# A helical minibinder against GlcG

The starting design is an 80-residue helical minibinder that rests against its target, the GlcG protein, mainly through helices 2 and 4. All structures and binding outcomes here come from a predictive model, not from measurement.

Target sequence: MTVLTLAKAIEIIGAAFAKGAELELKPLGVSVLDAGAHLVAFQRQDGASFLRPQMSAGKAYGALAIGMGSRRVEAFAKERPHLVAGISDVSGGRVLPVVGGVLIRDTSGTVIGAVGISGDTSDNDEAAAIAGIEAAGFTADPG

Starting design: SKYSLDTEEGRKLFVKMALELASEEIIEELLDFFYDVNPDVTKEDMVEYLAENPATFIHFVAMVKEVLPSLYEKTVKALN

Modelled complex:
Amino acid sequence: MTVLTLAKAIEIIGAAFAKGAELELKPLGVSVLDAGAHLVAFQRQDGASFLRPQMSAGKAYGALAIGMGSRRVEAFAKERPHLVAGISDVSGGRVLPVVGGVLIRDTSGTVIGAVGISGDTSDNDEAAAIAGIEAAGFTADPG
Amino acid sequence: SKYSLDTEEGRKLFVKMALELASEEIIEELLDFFYDVNPDVTKEDMVEYLAENPATFIHFVAMVKEVLPSLYEKTVKALN
């Protein structure tokens, strides 16, 4: 059973920042949650909004709570808005059903955590998250 | 106490009031929150989106309550 370590979370964040620099993105905030949805690490680039911790964590939390990458969570929230609102309400408002939350899967396909990124467009946030996860040797599941 | 956040109308009222009571600097931060969702946003776009997307609205309220508690309390008071 693979456990998401702090060392791997930091590696993910660094690679996500590198991808953001390659794509010339606005300053990012990156949260890495473990399989229990506990925060392992968060880092925010200089100049990023003070809201990035809540947004990035909310995208990752939503993916873990619903069990699918945030692209599918966002589509699900549009198709079944009252159901997803109910899930968000039960969590205390911790679900942000917006693209940019990506499940981290080990080589066996087991979800070991999630990455959430906020700072640029949702598609670009997702791209940075995928790059970070893959650089750390895991499989990214954006939904 | 005559409004309900379970309705689109009630969510519109909450968001409009929060934006009315927020300082200009806070409004800019709240619109930047929305950039992730829609990069071509105005205040009016934000109001409509949050009214129409209750799960995102619930996260928004929880975030405002946590990070901007003075704004949250003023908004709730103004709507009662």
């Amino acid at each position: 059973m693979t456990v998401l370590t702090l060392a791997k979370a930091i590696e993910i964040i660094g690679a996500a920042f590198a991808k953001g620099a390659e794509l010339e993105l606005k300053p990012l905030g990156v949260s890495v949650l473990d399989a229990g949805a506990h925060l392992v690490a968060f880092q925010r680039q200089d100049g990023a909004s003070f809201l990035r911790p809540q947004m990035s964590a909310g995208k990752a939390y939503g993916a873990l709570a619903i069990g699918m990458g945030s692209r599918r969570v966002e589509a699900f929230a549009k198709e079944r808005p009252h159901l997803v609102a109910g899930i968000s309400d039960v969590s205390g408002g911790r679900v942000l059903p917006v693209v940019g939350g990506v499940l981290i899967r080990d080589t066996s396909g087991t979800v070991i955590g999630a990455v959430g990124i906020s700072g640029d467009t949702s598609d670009n946030d997702e791209a940075a998250a995928i790059a970070g996860i893959e650089a750390a040797g895991f499989t990214a599941d954006p939904g | 106490s005559k409004y309900s956040l379970d309705t689109e109308e009630g969510r519109k009222l909450f968001v409009k009031m929060a934006l009315e009571l927020a300082s200009e600097e806070i409004i800019e931060e709240l619109l930047d929150f929305f950039y992730d969702v829609n990069p071509d946003v105005t205040k009016e776009d934000m109001v409509e989106y949050l009214a129409e997307n209750p799960a995102t609205f619930i996260h928004f309220v929880a975030m405002v309550k946590e990070v901007l508690p003075s704004l949250y309390e003023k908004t709730v008071k103004a709507l009662n």

Helix 2 presents acidic side chains to the target's K26, R52 and K59. Helix 4 lays a mostly nonpolar face across the target's P81 to P97 stretch and reaches its F50 at the far end. Each mutant is made from, and compared with, the reference, meaning the best design so far.

## The contact helices and the scaffold behind them

The first mutant combines Y35H, P54N and M63E. Binder Y35 lies against target K26, D120 and T121, binder P54 against target P81 and A85, and binder M63 against target L51 and Q54. The combination is computed to be strongly unfavorable, and the binder can no longer be placed reliably. Putting polar groups into nonpolar contacts is a plausible cause, though no single edit can be blamed.

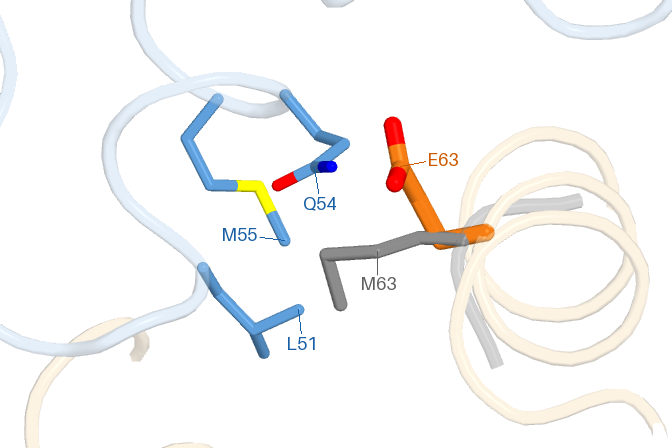
M63E near target L51, Q54 and M55, with the old side chain in gray, the new one in orange and target residues in blue. In every panel, a dashed line is a polar contact in that particular model; the text goes by what most predictions agree on, which may be fewer bonds.

T75V alters a helix 5 threonine that has no lasting contact with GlcG. It is computed to be favorable and enters the reference. The valine makes no steady contact either, so any benefit may lie in the binder's own fold.

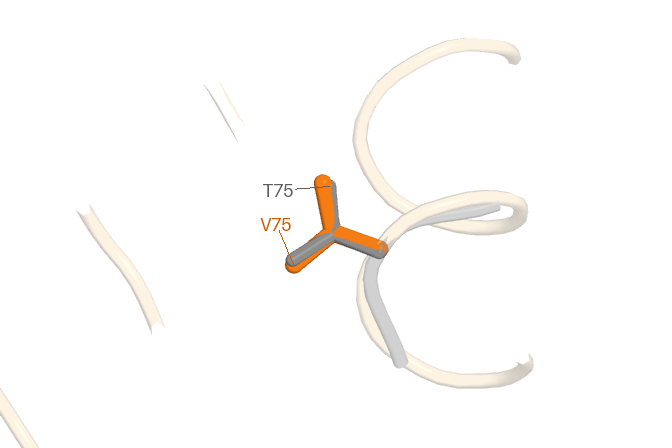
T75V, with no target residue near enough to show.

In helix 1, M17K replaces a methionine that also sits away from the interface. The computed effect is neutral, and the edit is not kept. Lysine likewise finds no partner on the target.

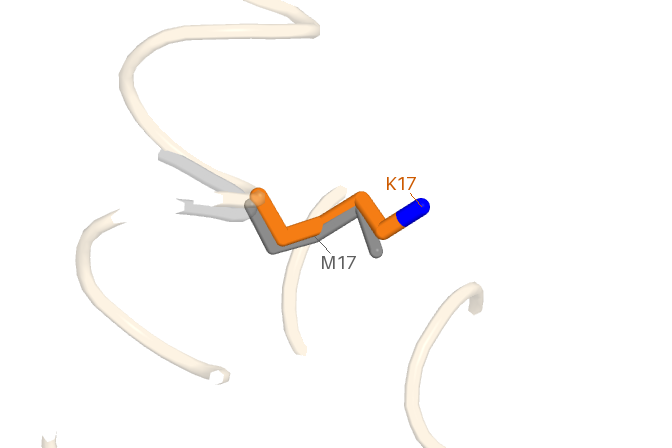
M17K, with no target residue in range.

## The polar pocket and the helix 4 patch

Next come D36N and A55V. Binder D36 forms a salt bridge with target K59, hydrogen bonds to target S118 and the G119 backbone, and touches target M55, while its own backbone bonds to target S122. Binder A55 nestles among target V84, A85 and P97. The pair is computed to be highly unfavorable. Asparagine touches only target T121. Valine keeps alanine's neighbors, but binder P54 and I58 lose target A85 and S88 respectively. Lost charge and added bulk could each contribute.

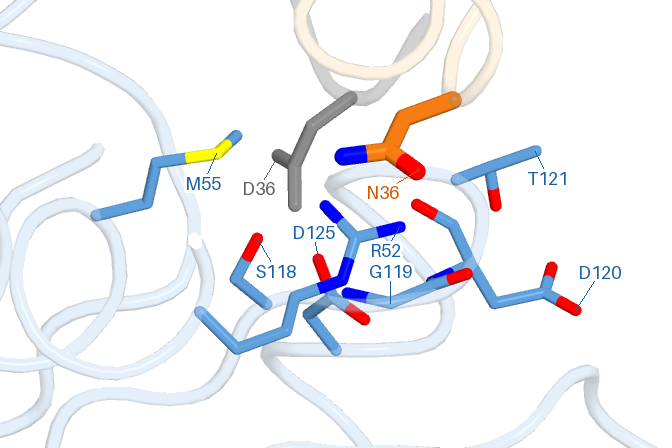
D36N among target R52, M55, S118, G119 and T121.

Y35T and Y49F replace the binder tyrosine lying on target K26, D120 and T121, and a helix 3 tyrosine that grazes target K78. This mutant is computed to be unfavorable. Threonine reaches only target D120, and phenylalanine has no steady partner. Binder D36 gains a salt bridge to target R52, but that apparently does not make up for the surface lost.

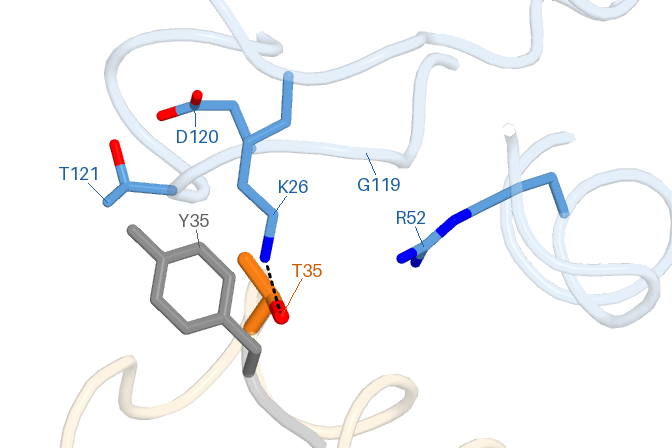
Y35T beside target K26, D120 and T121.

A55I, alone, enlarges the alanine facing target V84, A85 and P97. The result is computed to be strongly unfavorable. Isoleucine touches the same residues, yet binder P54 comes off target A85, and binder I58 off target A85 and S88. The branched side chain probably props helix 4 away from a surface that alanine lets it approach closely.

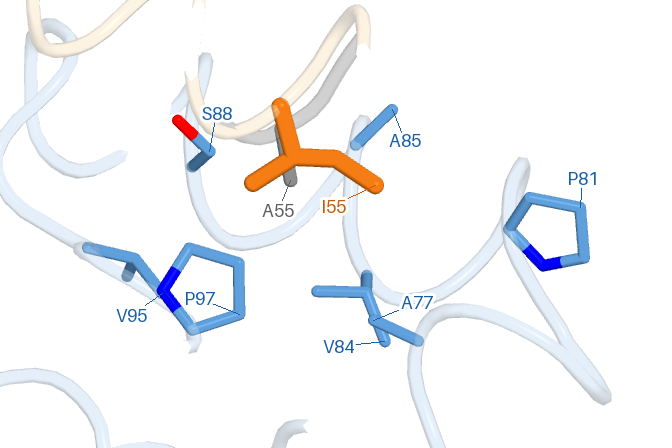
A55I facing target V84, A85, S88 and P97.

## Along helix 2 and the following loop

M17K returns with F34H in helix 2 and T42S in the following loop; none of the original residues holds a contact with GlcG. Together they are computed to be favorable, and all three are carried forward. The contacts do not explain this: the new residues stay off the target, while binder F33 loses target L51 and binder Y35 loses target K26. M17K was neutral alone, which suggests a role for the other edits or for the combination.

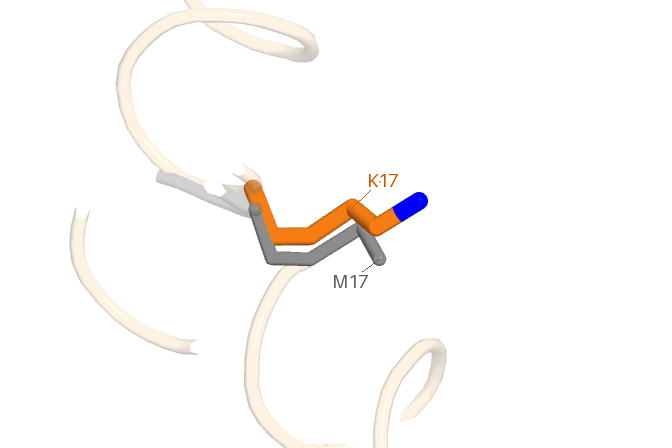
The M17K site, with no target residue close by.

F33R, P39F and V67L are tried together. Binder F33 leans on target M55, binder P39 brushes target T121, and binder V67 meets target F50, L51 and Q54. The set is computed to be very unfavorable, with no dependable bound arrangement. Arginine against a nonpolar patch is a reasonable suspect, but the larger side chains at 39 and 67 may matter too.

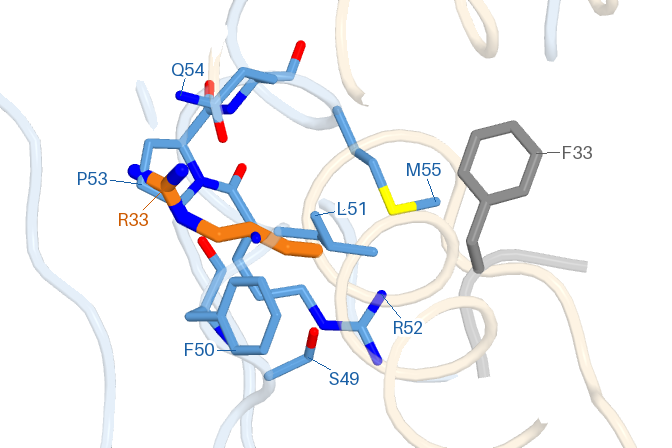
F33R overlaid on the reference pose, near target F50, L51, R52 and M55.

Another mutant carries F33Y, D36E and V67P. Binder F33 and V67 start with those same contacts, while binder D36 bridges to target R52 and K59. This too is computed to be strongly unfavorable. Tyrosine still touches target M55, and glutamate preserves the salt bridges and hydrogen bonds, but proline only skims target F50 and Q54. Proline lacks a backbone amide hydrogen and may distort the end of helix 4, although retained contacts do not clear the other edits.

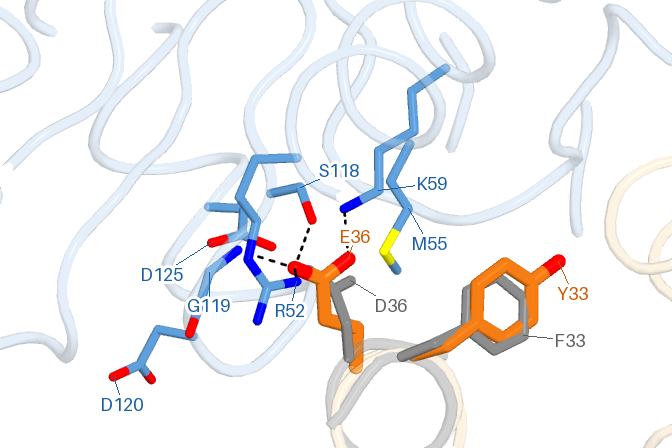
D36E and F33Y with target R52, M55, K59 and S118.

D36Y and A55R replace the aspartate paired with target R52 and K59 and the alanine against target V84, A85 and P97. They are computed to be highly unfavorable, and no convincing pose emerges. Tyrosine cannot supply the negative charge, and arginine probably cannot fit where isoleucine already seemed too large.

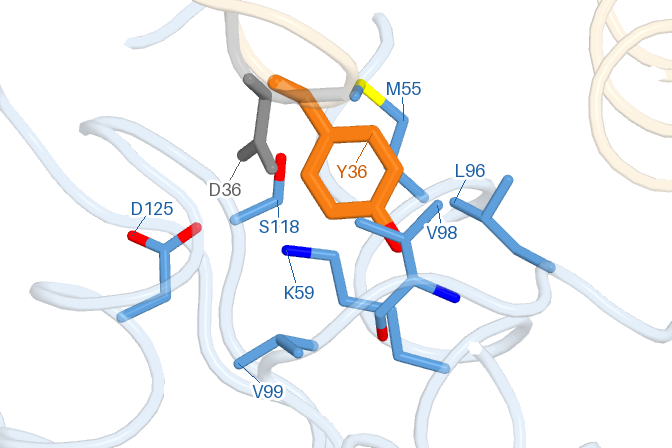
D36Y overlaid on the reference pose, near target M55, K59, V98 and S118.

## The middle of helix 4

H59Y changes a histidine that hydrogen bonds to the backbone of target Q54 and lies along target R94, V95 and L96. This single edit is computed to be strongly unfavorable. Tyrosine keeps those loop contacts and bonds to the backbones of target Q54 and M55, while binder P54 loses target A85. The contacts hardly account for so large a penalty; perhaps the longer ring shifts how the helix sits.

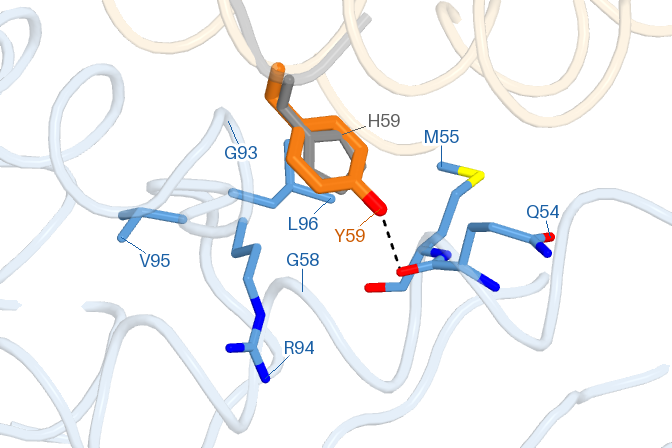
H59Y among target Q54, M55, R94, V95 and L96.

D32Y comes with I58V. Binder D32 forms salt bridges with target K26 and R52, and binder I58 covers target A85, S88 and D89. The outcome is computed to be unfavorable. Tyrosine makes only glancing contact with target R52, and the shorter valine no longer reaches target A85. Either loss could be responsible.

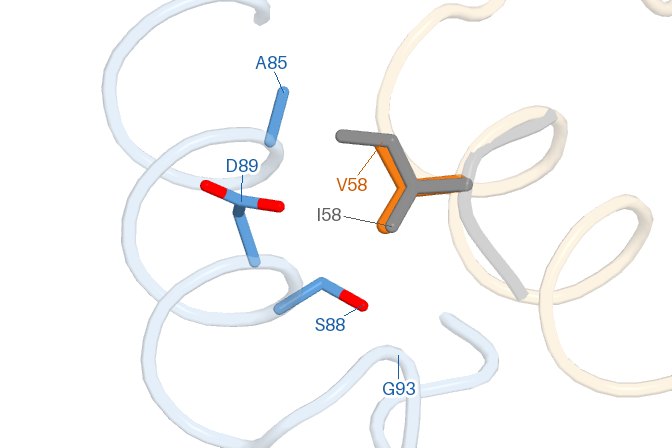
I58V beside target A85, S88, D89 and G93.

## The edges of the helix 2 contact

E29K reverses the charge of a glutamate that hydrogen bonds to target S49 and rests on target S49 and F50. It is computed to be neutral, so the reference stands. Lysine keeps the contact with target F50 but not the hydrogen bond. Elsewhere, binder Y49 gains a hydrogen bond to target K78 and binder D32 loses its bridge to target R52, changes that may offset each other.

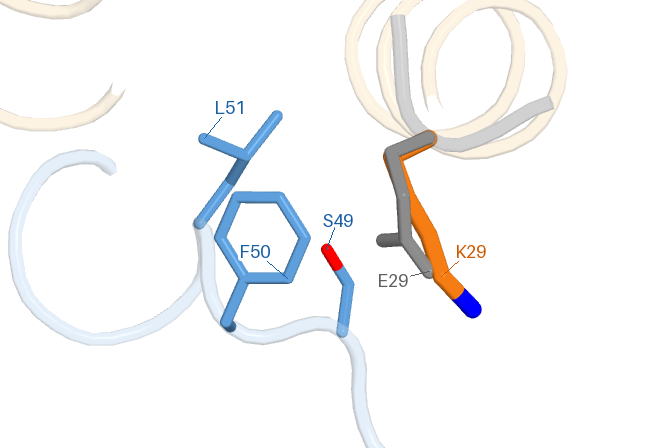
E29K near target S49, F50 and L51.

E29R, Y35W and A55N alter the same glutamate, the tyrosine on target D120 and T121, and the alanine on target V84, A85 and P97. The trio is computed to be very unfavorable. Arginine retains target F50, tryptophan finds no stable contact, and asparagine keeps alanine's neighbors. Binder D32 loses its salt bridges, and binder P54 parts from target P81. Crowding at position 55 would fit the earlier mutants, though the helix 2 edits may add to it.

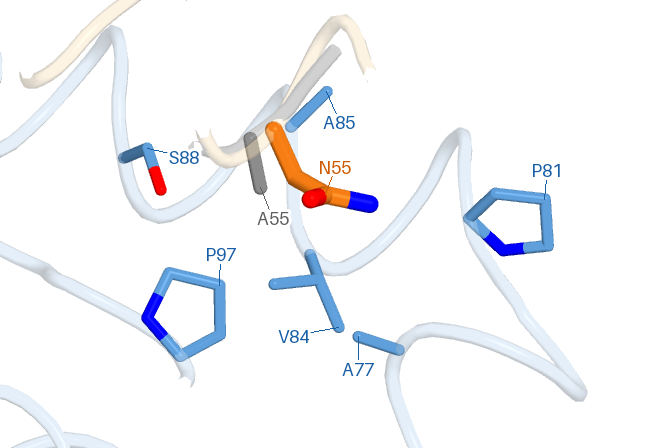
A55N facing target P81, V84, A85 and P97.

With E29V, the glutamate on target S49 and F50 becomes small and nonpolar. The edit is computed to make no appreciable difference and is left behind. Valine touches target F50 and L51, and binder H59 loses its bond to the target Q54 backbone. Taken with E29K, this suggests that neither the negative charge at 29 nor its hydrogen bond is essential.

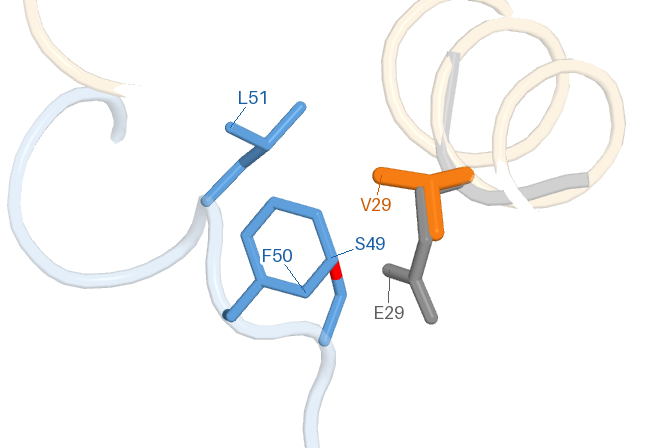
E29V beside target S49, F50 and L51.

E28K and P39G change a helix 2 glutamate with no steady target partner and the loop proline that brushes target T121. The pair is computed to be favorable and joins the reference. Neither new residue holds a contact with GlcG. The backbone of binder A55 gains a hydrogen bond to target S88, while binder H59 gives up its bond to the target Q54 backbone. A more flexible loop or altered surface charge may let the binder settle differently.

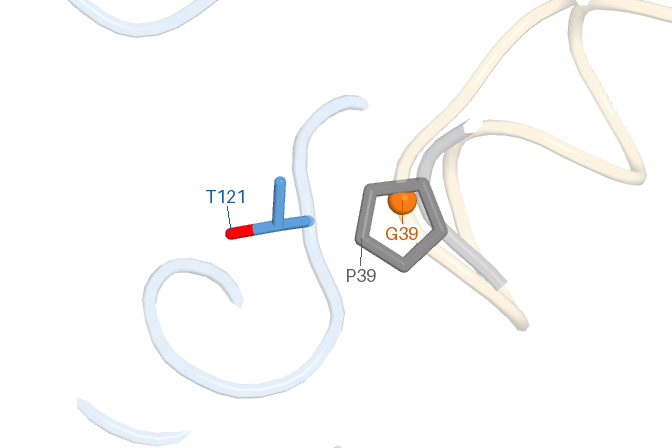
P39G near target T121.

## The interface as a whole

That mutant is the best design of the run, carrying M17K, E28K, F34H, P39G, T42S and T75V. Its binding is computed to be far more favorable than that of the start, with a confidently predicted interface. None of these new side chains steadily touches GlcG, so their effects are presumably indirect.

Final design: SKYSLDTEEGRKLFVKKALELASEEIIKELLDFHYDVNGDVSKEDMVEYLAENPATFIHFVAMVKEVLPSLYEKVVKALN

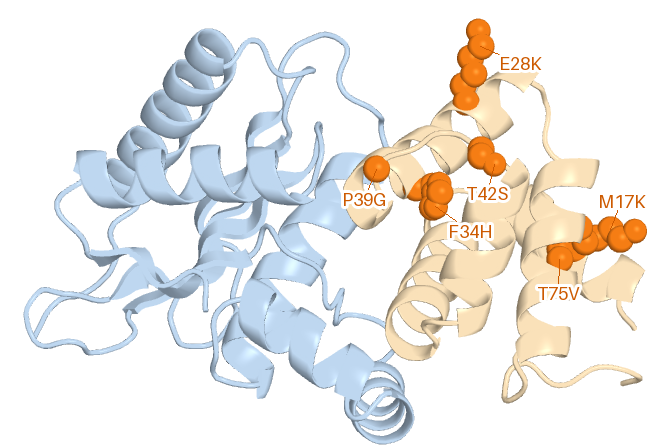
The final complex, with the target in pale blue, the binder in pale orange and side chains that differ from the start as orange spheres.

Against GlcG, the predictions favor keeping the original contact face and varying the scaffold around it. On helix 2, that means aspartates at 32 and 36 for the target's K26, R52 and K59, with binder D36 also bonding to target S118 and G119. It also means phenylalanine at 33 on target M55 and tyrosine at 35 over target D120 and T121. Binder position 29 is permissive, accepting glutamate, lysine or valine.

On helix 4, the clearest predicted preferences, each isolated by a single edit, are a small alanine over isoleucine at 55 and histidine over tyrosine at 59. The binder's nonpolar P54, I58, M63 and V67 complete that face. The predictions argue against extra bulk at 55 or 59 and, less firmly because those edits came in groups, against removing the aspartates, putting charge at 33 or 63, or placing proline at 67.